The nanobody covered a largely helical surface of a glutaredoxin domain-containing protein from Alcanivorax. This surface took in an aromatic stretch near the N-terminus, the C-terminal helix, and neighbouring strands that mixed hydrophobic and polar side chains. All structures and effects on binding described here were a prediction model's presumably reasonable guesses, and none was measured.

Target sequence: MKRLVTKWKRWFQGSDSPALGRSPAQQRTLDQAGENLTLFFFPSCPFCRKVLREIEHMQLTIECRNIRQDVGARDALKAGGGRTTVPCLLISEGEQVQWLYESSDIVRFLRAWSASVLSG

Starting nanobody: QVQLVESGGGLVQAGGSLRLSCAASRRDSIMLAMAWFRQAPGKEREFVAKINWFAGFTTYGDSVKGRFTISRDNAEYLVYLQMDSLKPEDTAVYYCAAEAFIPGRGSGEPSVYWGQGTQVTVSS

A model of the two together, with the target as the first chain:
């Protein structure tokens, strides 16, 4: 059991894929998967900049909504997430959504999510 | 945390079909992927199929491509494995697995959760 779990963990978690090691097909797969993600932010927020830097480093294509310039974004964040705290990552799939707060969690999620997407 | 319950296993004649189901219940987690694995007597556990939870991309083991289809329910945390054109070589215990991200764990990696397995037996 323990040995089996450790051996097969790679199918789900994989190794982190550095942005420089991706094929064009892998990048297209990530870009398509990223359509399910939306980052709520505002530019002067230091925690938001931490997440934005990670997105750039990983070469991810993720919609970003500025809650101080887009009233619709602020309203959506409050209504769905329950508070207007940023950064917040909306993770969407049909009618099911998840609202992930905290910059450290968002960065860890993006790393795990991208590894999962590419482990095919 | 994620709990997984498989169902739908059984005895079937070669050439027949079965549909396996896996119901996931999750708490304080974000599902990244769900998958099916199988283990035949005397063999190592083998990857069967994976579905990425948000992107919907599917991946199959070479031995089942074209015969098995993984899918999910849009409204529930349910995953199916449709197994067609079954062969005696498909006889195994089939395990559902889920990869989930746990918020608030500091630097922890995503966790992998396993069901208890369901037996599929394909007779000649």
């Amino acid at each position: 059991m323990k040995r089996l779990v450790t051996k097969w963990k790679r199918w789900f978690q994989g190794s982190d894929s550095p942005a420089l090691g991706r094929s064009p097909a892998q990048q297209r797969t990530l870009d398509q998967a990223g359509e399910n993600l939306t980052l709520f932010f505002f530019p002067s927020c230091p925690f938001c900049r931490k997440v934005l830097r990670e997105i750039e480093h990983m070469q991810l294509t993720i919609e970003c909504r500025n809650i101080r310039q887009d009233v619709g974004a602020r309203d959506a964040l409050k209504a769905g997430g329950g508070r207007t705290t940023v950064p917040c990552l909306l993770i969407s799939e049909g009618e099911q959504v998840q609202w992930l707060y905290e910059s450290s969690d968002i960065v860890r999620f993006l790393r795990a999510w991208s590894a999962s997407v590419l482990s095919g | 945390q994620v709990q997984l319950v498989e169902s739908g296993g059984g005895l079937v004649q070669a050439g027949g079909s079965l549909r396996l189901s896996c119901a996931a219940s999750r708490r304080d987690s974000i599902m990244l992927a769900m998958a099916w694995f199988r283990q035949a007597p005397g063999k190592e556990r083998e990857f069967v199929a994976k579905i990425n939870w948000f992107a919907g991309f599917t991946t199959y083991g070479d031995s089942v491509k074209g015969r098995f289809t993984i899918s999910r329910d849009n409204a529930e945390y349910l995953v199916y494995l449709q197994m067609d054109s079954l062969k005696p070589e498909d006889t195994a215990v089939y395990y559902c697995a889920a990869e989930a991200f746990i918020p608030g764990r500091g630097s922890g990696e995503p966790s992998v959760y396993w069901g208890q397995g369901t037996q599929v037996t394909v007779s000649s």

Numbering ran sequentially along each chain, without an antibody numbering scheme. In the starting model, the nanobody's framework met target Trp8, Trp11 and Phe12, CDR1 and CDR2 lay across the strands and the C-terminal helix, and CDR3 ran past target Asp105 and Arg108. Each variant was built on and compared with the template, the best design up to that point.

Mutating asparagine 52 to aspartate in CDR2 left computed binding about the same. Asn52 had rested against target Val117, whereas the aspartate only grazed target Ser116 and Val117. The added charge found no partner, and the starting design remained the template.

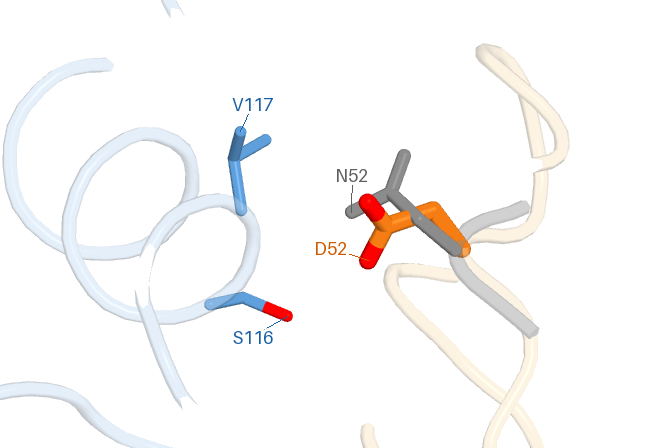
Asparagine 52 to aspartate beside target Ser116 and Val117, with the old side chain in gray, the new one in orange and target residues in blue. Throughout, dashed lines are the polar contacts of just the one model drawn; the text goes by what most predictions agree on, which may be fewer bonds.

Valine 112 to alanine, in CDR3, brought no predicted gain or loss. The valine had touched target Phe12, and the alanine touched target Trp8 instead. One small hydrophobic contact apparently stood in for another.

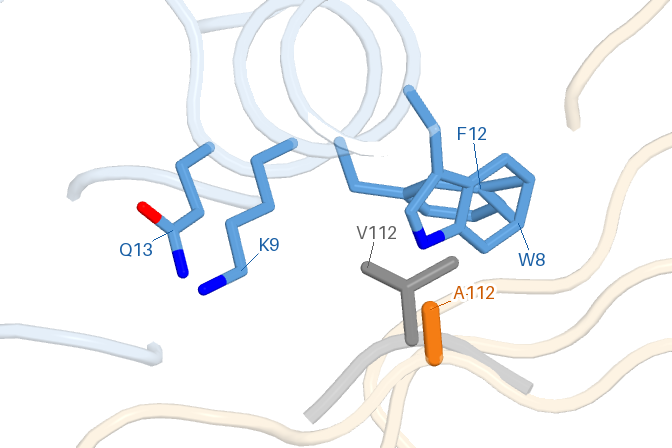
Valine 112 to alanine, with target Trp8, Lys9, Phe12 and Gln13.

Phenylalanine 101 to methionine and valine 112 to threonine, both in CDR3, together made little difference to the modelled interaction. Met101 kept target Arg108 and Phe109 but gave up the ring's contacts with target Leu100 and Asp105. Thr112, similar in shape to valine, reached both Trp8 and Phe12 on the target. Any separate effects could not be resolved.

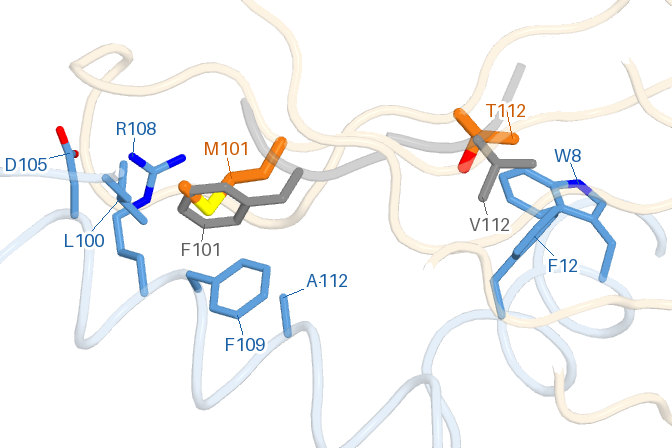
Phenylalanine 101 to methionine and valine 112 to threonine, with target Trp8, Phe12, Leu100, Asp105, Arg108, Phe109 and Ala112.

The calculation was indifferent to methionine 34 to leucine in CDR1. Met34 had only brushed target Phe12, and the leucine made no lasting contact, so this position probably contributed little directly.

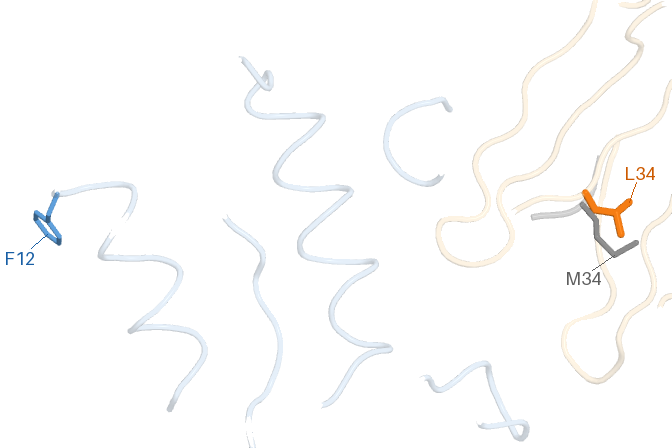
Methionine 34 to leucine near target Phe12.

Glycine 104 to histidine, in CDR3, was not expected to alter affinity. The histidine preserved the backbone hydrogen bond to target Asp105 and added one from its side chain. There was evidently room for a ring here, but the extra bond earned no clear advantage.

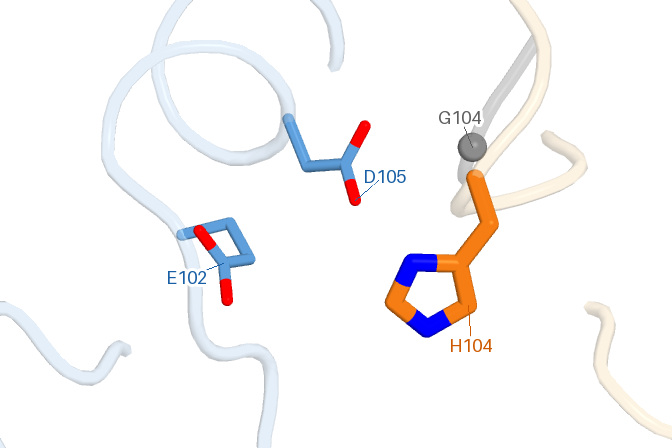
Glycine 104 to histidine, with target Glu102 and Asp105.

With proline 110 to valine in CDR3, computed binding went up, and this variant became the template. The proline had sat against target Ala112, while the valine only skimmed target Gln13 and Ala112, so local packing did not explain the gain. Elsewhere, nanobody Arg26 formed a salt bridge with target Glu93, and nanobody Phe57 reached target Gly120. Nanobody Leu32 traded packing with target Phe109 and Ala112 for a backbone hydrogen bond to target Ser116. Removing proline's backbone constraint may have let the loop, and the nanobody with it, settle differently.

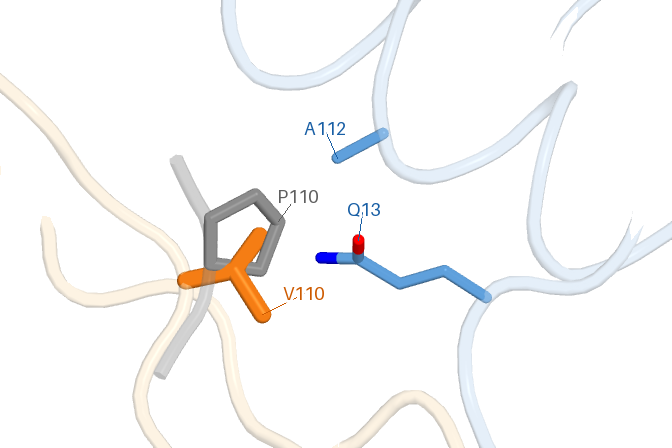
Proline 110 to valine, with target Gln13 and Ala112.

Serine 29 to alanine, in CDR1, left the modelled interaction essentially unchanged. Both residues hydrogen-bonded to target Gln98 through the backbone, which suggested that the serine hydroxyl was dispensable.

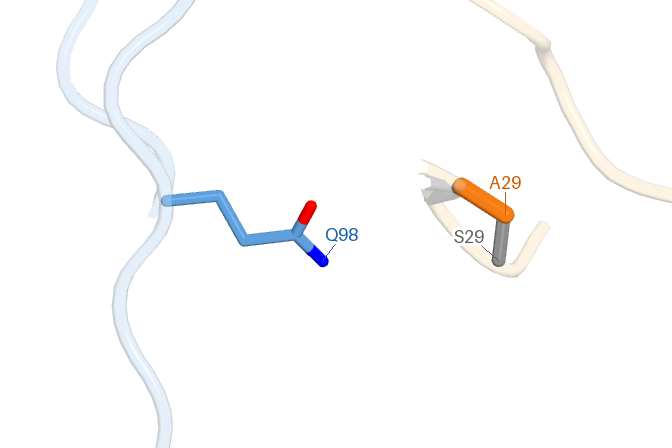
Serine 29 to alanine beside target Gln98.

Arginine 105 to histidine in CDR3 was neither favored nor disfavored by the calculation. The backbone hydrogen bond to target Asp105 survived the exchange. Despite the nearby acid, the arginine's positive charge seemed to matter little.

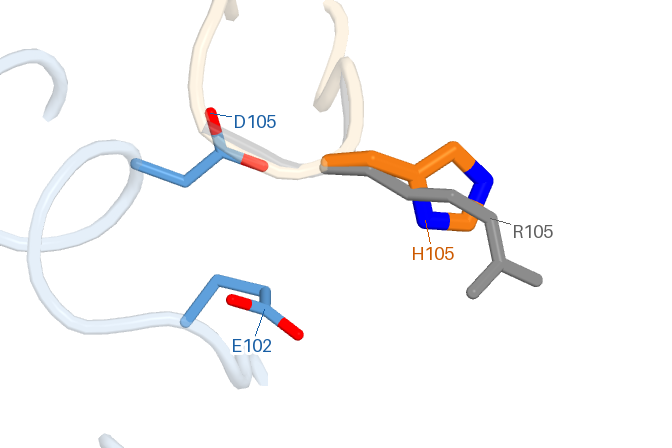
Arginine 105 to histidine, with target Glu102 and Asp105.

Tryptophan 53 to isoleucine in CDR2, combined with glycine 104 to serine in CDR3, gave a predicted gain, and both mutations entered the template. The tryptophan had made only glancing contact with target Glu93, whereas the smaller isoleucine nestled against it. Ser104 kept the backbone hydrogen bond to target Asp105. Nanobody Leu32 regained target Ala112 and let go of its bond to target Ser116. A closer fit at position 53 or a steadier CDR3 could have been responsible, but neither mutation was tested alone.

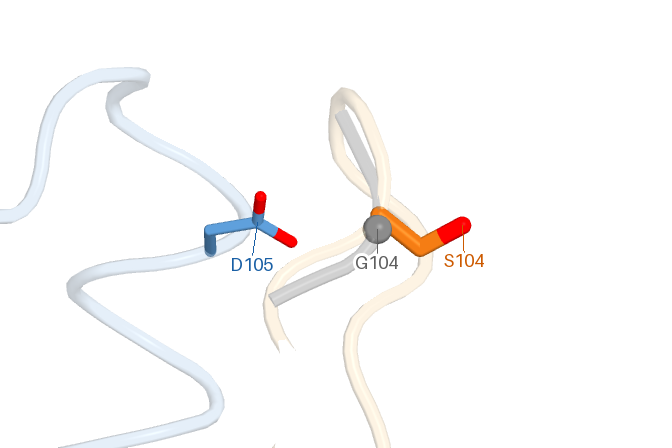
Glycine 104 to serine beside target Asp105.

Asparagine 52 to histidine in CDR2 and glycine 106 to lysine in CDR3 together produced a large predicted loss. In this template, Asn52 hydrogen-bonded to both the backbone and the side chain of target Ser116. The histidine kept the backbone bond and otherwise turned to target Ser119. Gly106 had made backbone hydrogen bonds to target Asp105 and Arg108, but the lysine hardly reached either, and nanobody Ser107 also lost its bond to target Asp105. Disruption of this part of CDR3 was a plausible cause, although His52 could have contributed.

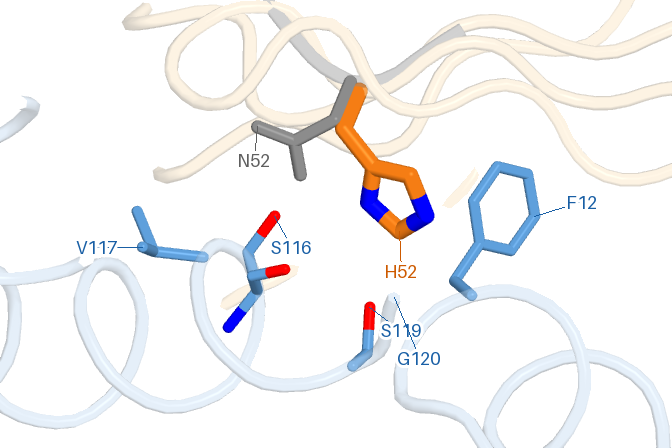
Asparagine 52 to histidine, with target Phe12, Ser116, Val117, Ser119 and Gly120.

For leucine 32 to histidine in CDR1 with glycine 106 to asparagine in CDR3, the modelled interaction got much weaker. His32 retained the leucine's contacts with target Ala112 and Trp113 and added target Phe109 and Ser116. Asn106 kept the glycine's backbone bonds and also bonded to target Glu102 and to the backbone of target Ser104 and Asp105. Although nanobody Arg26 lost a hydrogen bond to target Gln98, the contacts did not account for so large a drop. A polar ring in a hydrophobic patch, or strain from replacing glycine, might have outweighed the additions.

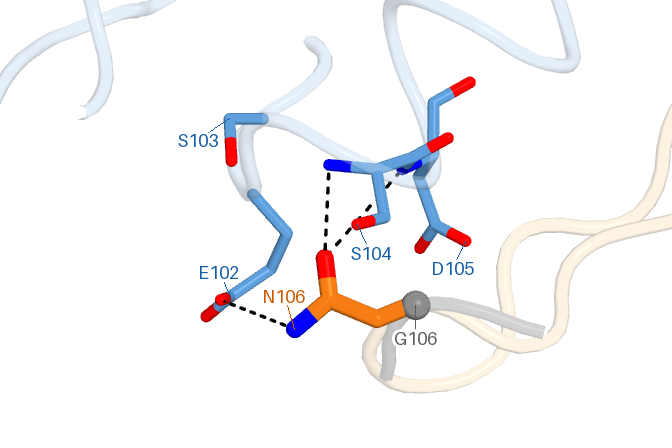
Glycine 106 to asparagine, with target Glu102, Ser103, Ser104 and Asp105.

Computed binding held level when lysine 50 to glutamine in CDR2 was paired with glutamate 99 to tyrosine in CDR3. Lys50 had hydrogen-bonded to target Ser119 and the backbone of target Trp11, while the glutamine leaned on target Phe12. Tyr99 extended the glutamate's contact with target Phe12 to target Trp8 and Lys9. Broader packing may have offset the lost hydrogen bonds.

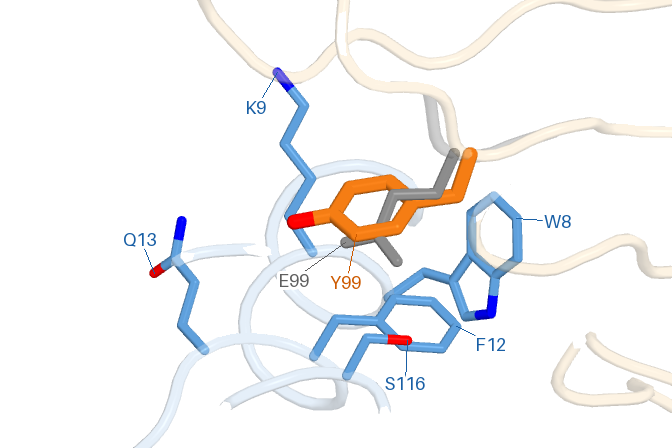
Glutamate 99 to tyrosine, with target Trp8, Lys9, Phe12, Gln13 and Ser116.

Valine 110 to proline, which restored the starting residue in CDR3, was strongly disfavored by the calculation. Proline lay more closely against target Gln13 and Ala112 than valine had. However, nanobody Arg105 lost its backbone bond to target Asp105, and nanobody Gly106 lost its bonds to target Asp105 and Arg108. This supported the idea that position 110 acted through loop conformation more than through its own contacts.

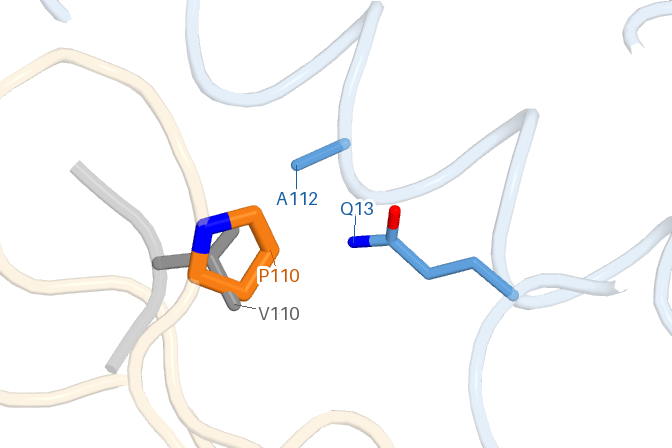
Valine 110 to proline, with target Gln13 and Ala112.

On its own, glycine 106 to histidine in CDR3 was expected to reduce affinity. The backbone bonds to target Asp105 and Arg108 gave way to faint contact, and nanobody Ser107 again lost its bond to target Asp105. This isolated a cost at position 106. Together with the lysine and asparagine variants, it suggested that the loop depended on glycine's small size or backbone freedom.

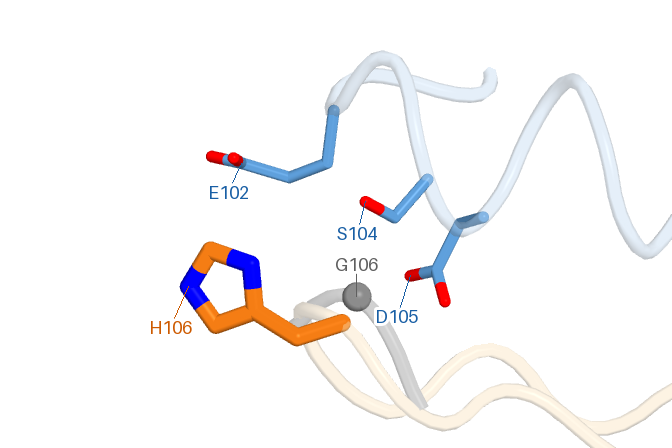
Glycine 106 to histidine, with target Glu102, Ser104 and Asp105.

Computed binding went down sharply with serine 107 to proline and valine 110 to serine, both in CDR3. Ser107 had made a backbone hydrogen bond to target Asp105, which proline, lacking an amide hydrogen, could not donate. Nanobody Arg105 and Gly106 lost their bonds to the same aspartate. Ser110, like the valine, stayed at the fringe of the target. The proline was the likelier cause, but the pairing left that unproven.

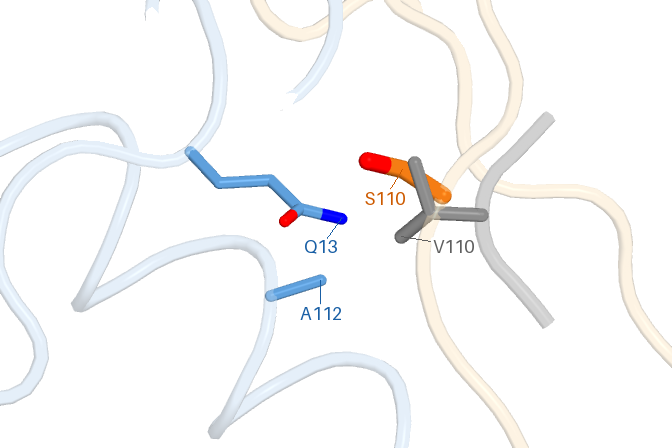
Valine 110 to serine, with target Gln13 and Ala112.

Threonine 59 to valine in CDR2 had no appreciable effect on predicted affinity. Neither residue made a persistent contact with the target, so exchanging a hydroxyl for a methyl group probably changed little at the interface.

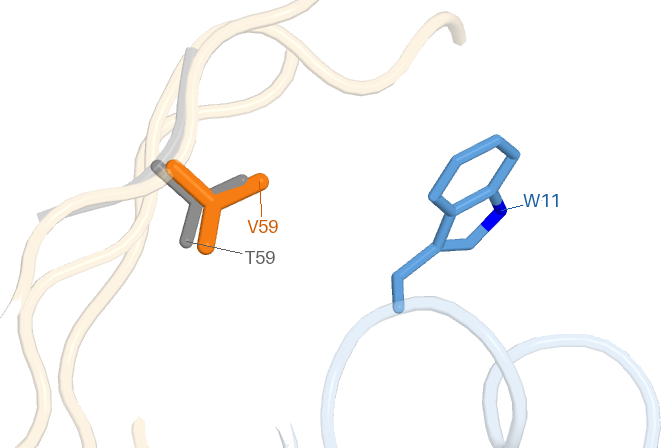
Threonine 59 to valine, with target Trp11.

Phenylalanine 57 to serine in CDR2, together with valine 112 to isoleucine in CDR3, left the modelled interaction about as strong as before. Phe57 had covered target Ser119 and Gly120, whereas the serine only grazed target Val117 and Gly120. Ile112 kept target Phe12 and added target Lys9, and nanobody Glu99 gained a hydrogen bond to target Ser116. Either the ring was dispensable or these additions made up for it.

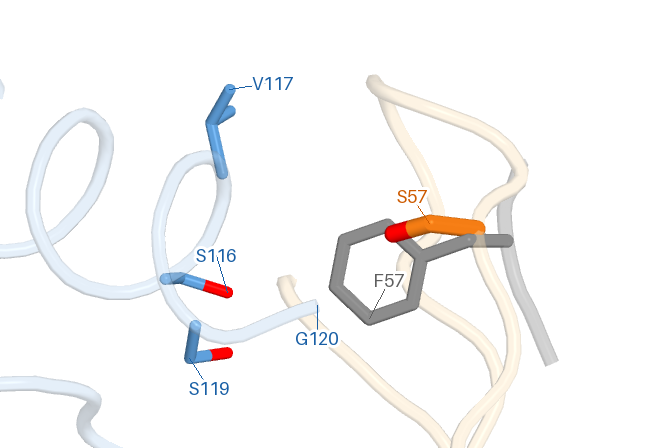
Phenylalanine 57 to serine, with target Ser116, Val117, Ser119 and Gly120.

The best design overall carried proline 110 to valine, tryptophan 53 to isoleucine and glycine 104 to serine. It showed a large predicted gain over the starting nanobody, and its interface was modelled with confidence.

Final nanobody: QVQLVESGGGLVQAGGSLRLSCAASRRDSIMLAMAWFRQAPGKEREFVAKINIFAGFTTYGDSVKGRFTISRDNAEYLVYLQMDSLKPEDTAVYYCAAEAFIPSRGSGEVSVYWGQGTQVTVSS

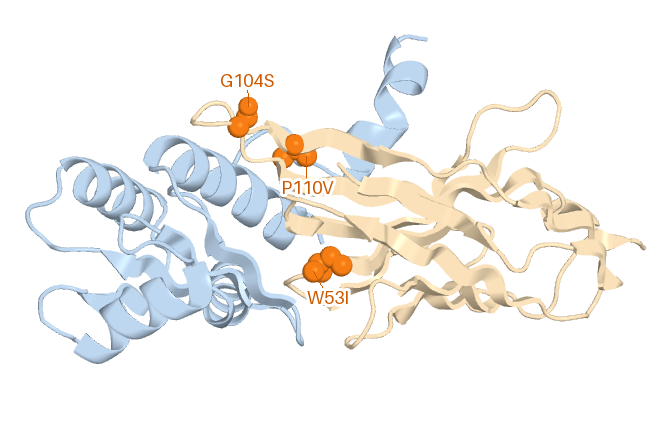
The whole final complex, with the target in pale blue, the nanobody in pale orange and side chains that differ from the start as orange spheres.

The predictions favored a binder that covered the target's hydrophobic patches with nonpolar side chains. Nanobody Phe37, Phe47 and Trp114, helped by Ala33, Ala35 and Val112, enclosed target Trp8, Trp11 and Phe12. Nanobody Ile30, Leu32, Phe54 and Phe101 covered target Ile91, Leu100, Phe109, Ala112 and Trp113. Polar partners completed the interface, with nanobody Arg72 pairing with target Glu93, and Lys50 and Asn52 bonding to target Ser119 and Ser116, respectively. Many of these positions were never varied, so their roles rested on the model alone.

The clearest preference was for a CDR3 that presented the backbone of residues 104 to 108 to target Asp105 and Arg108. The calculations favored glycine at nanobody position 106, valine over proline at 110, and isoleucine 53 with serine 104 as a pair. They tolerated the changes tried at 29, 34, 59, 105 and 112. They argued against larger side chains at 106, proline at 110 and probably proline at 107, and gave no reason to accept extra contacts at the expense of that loop's shape.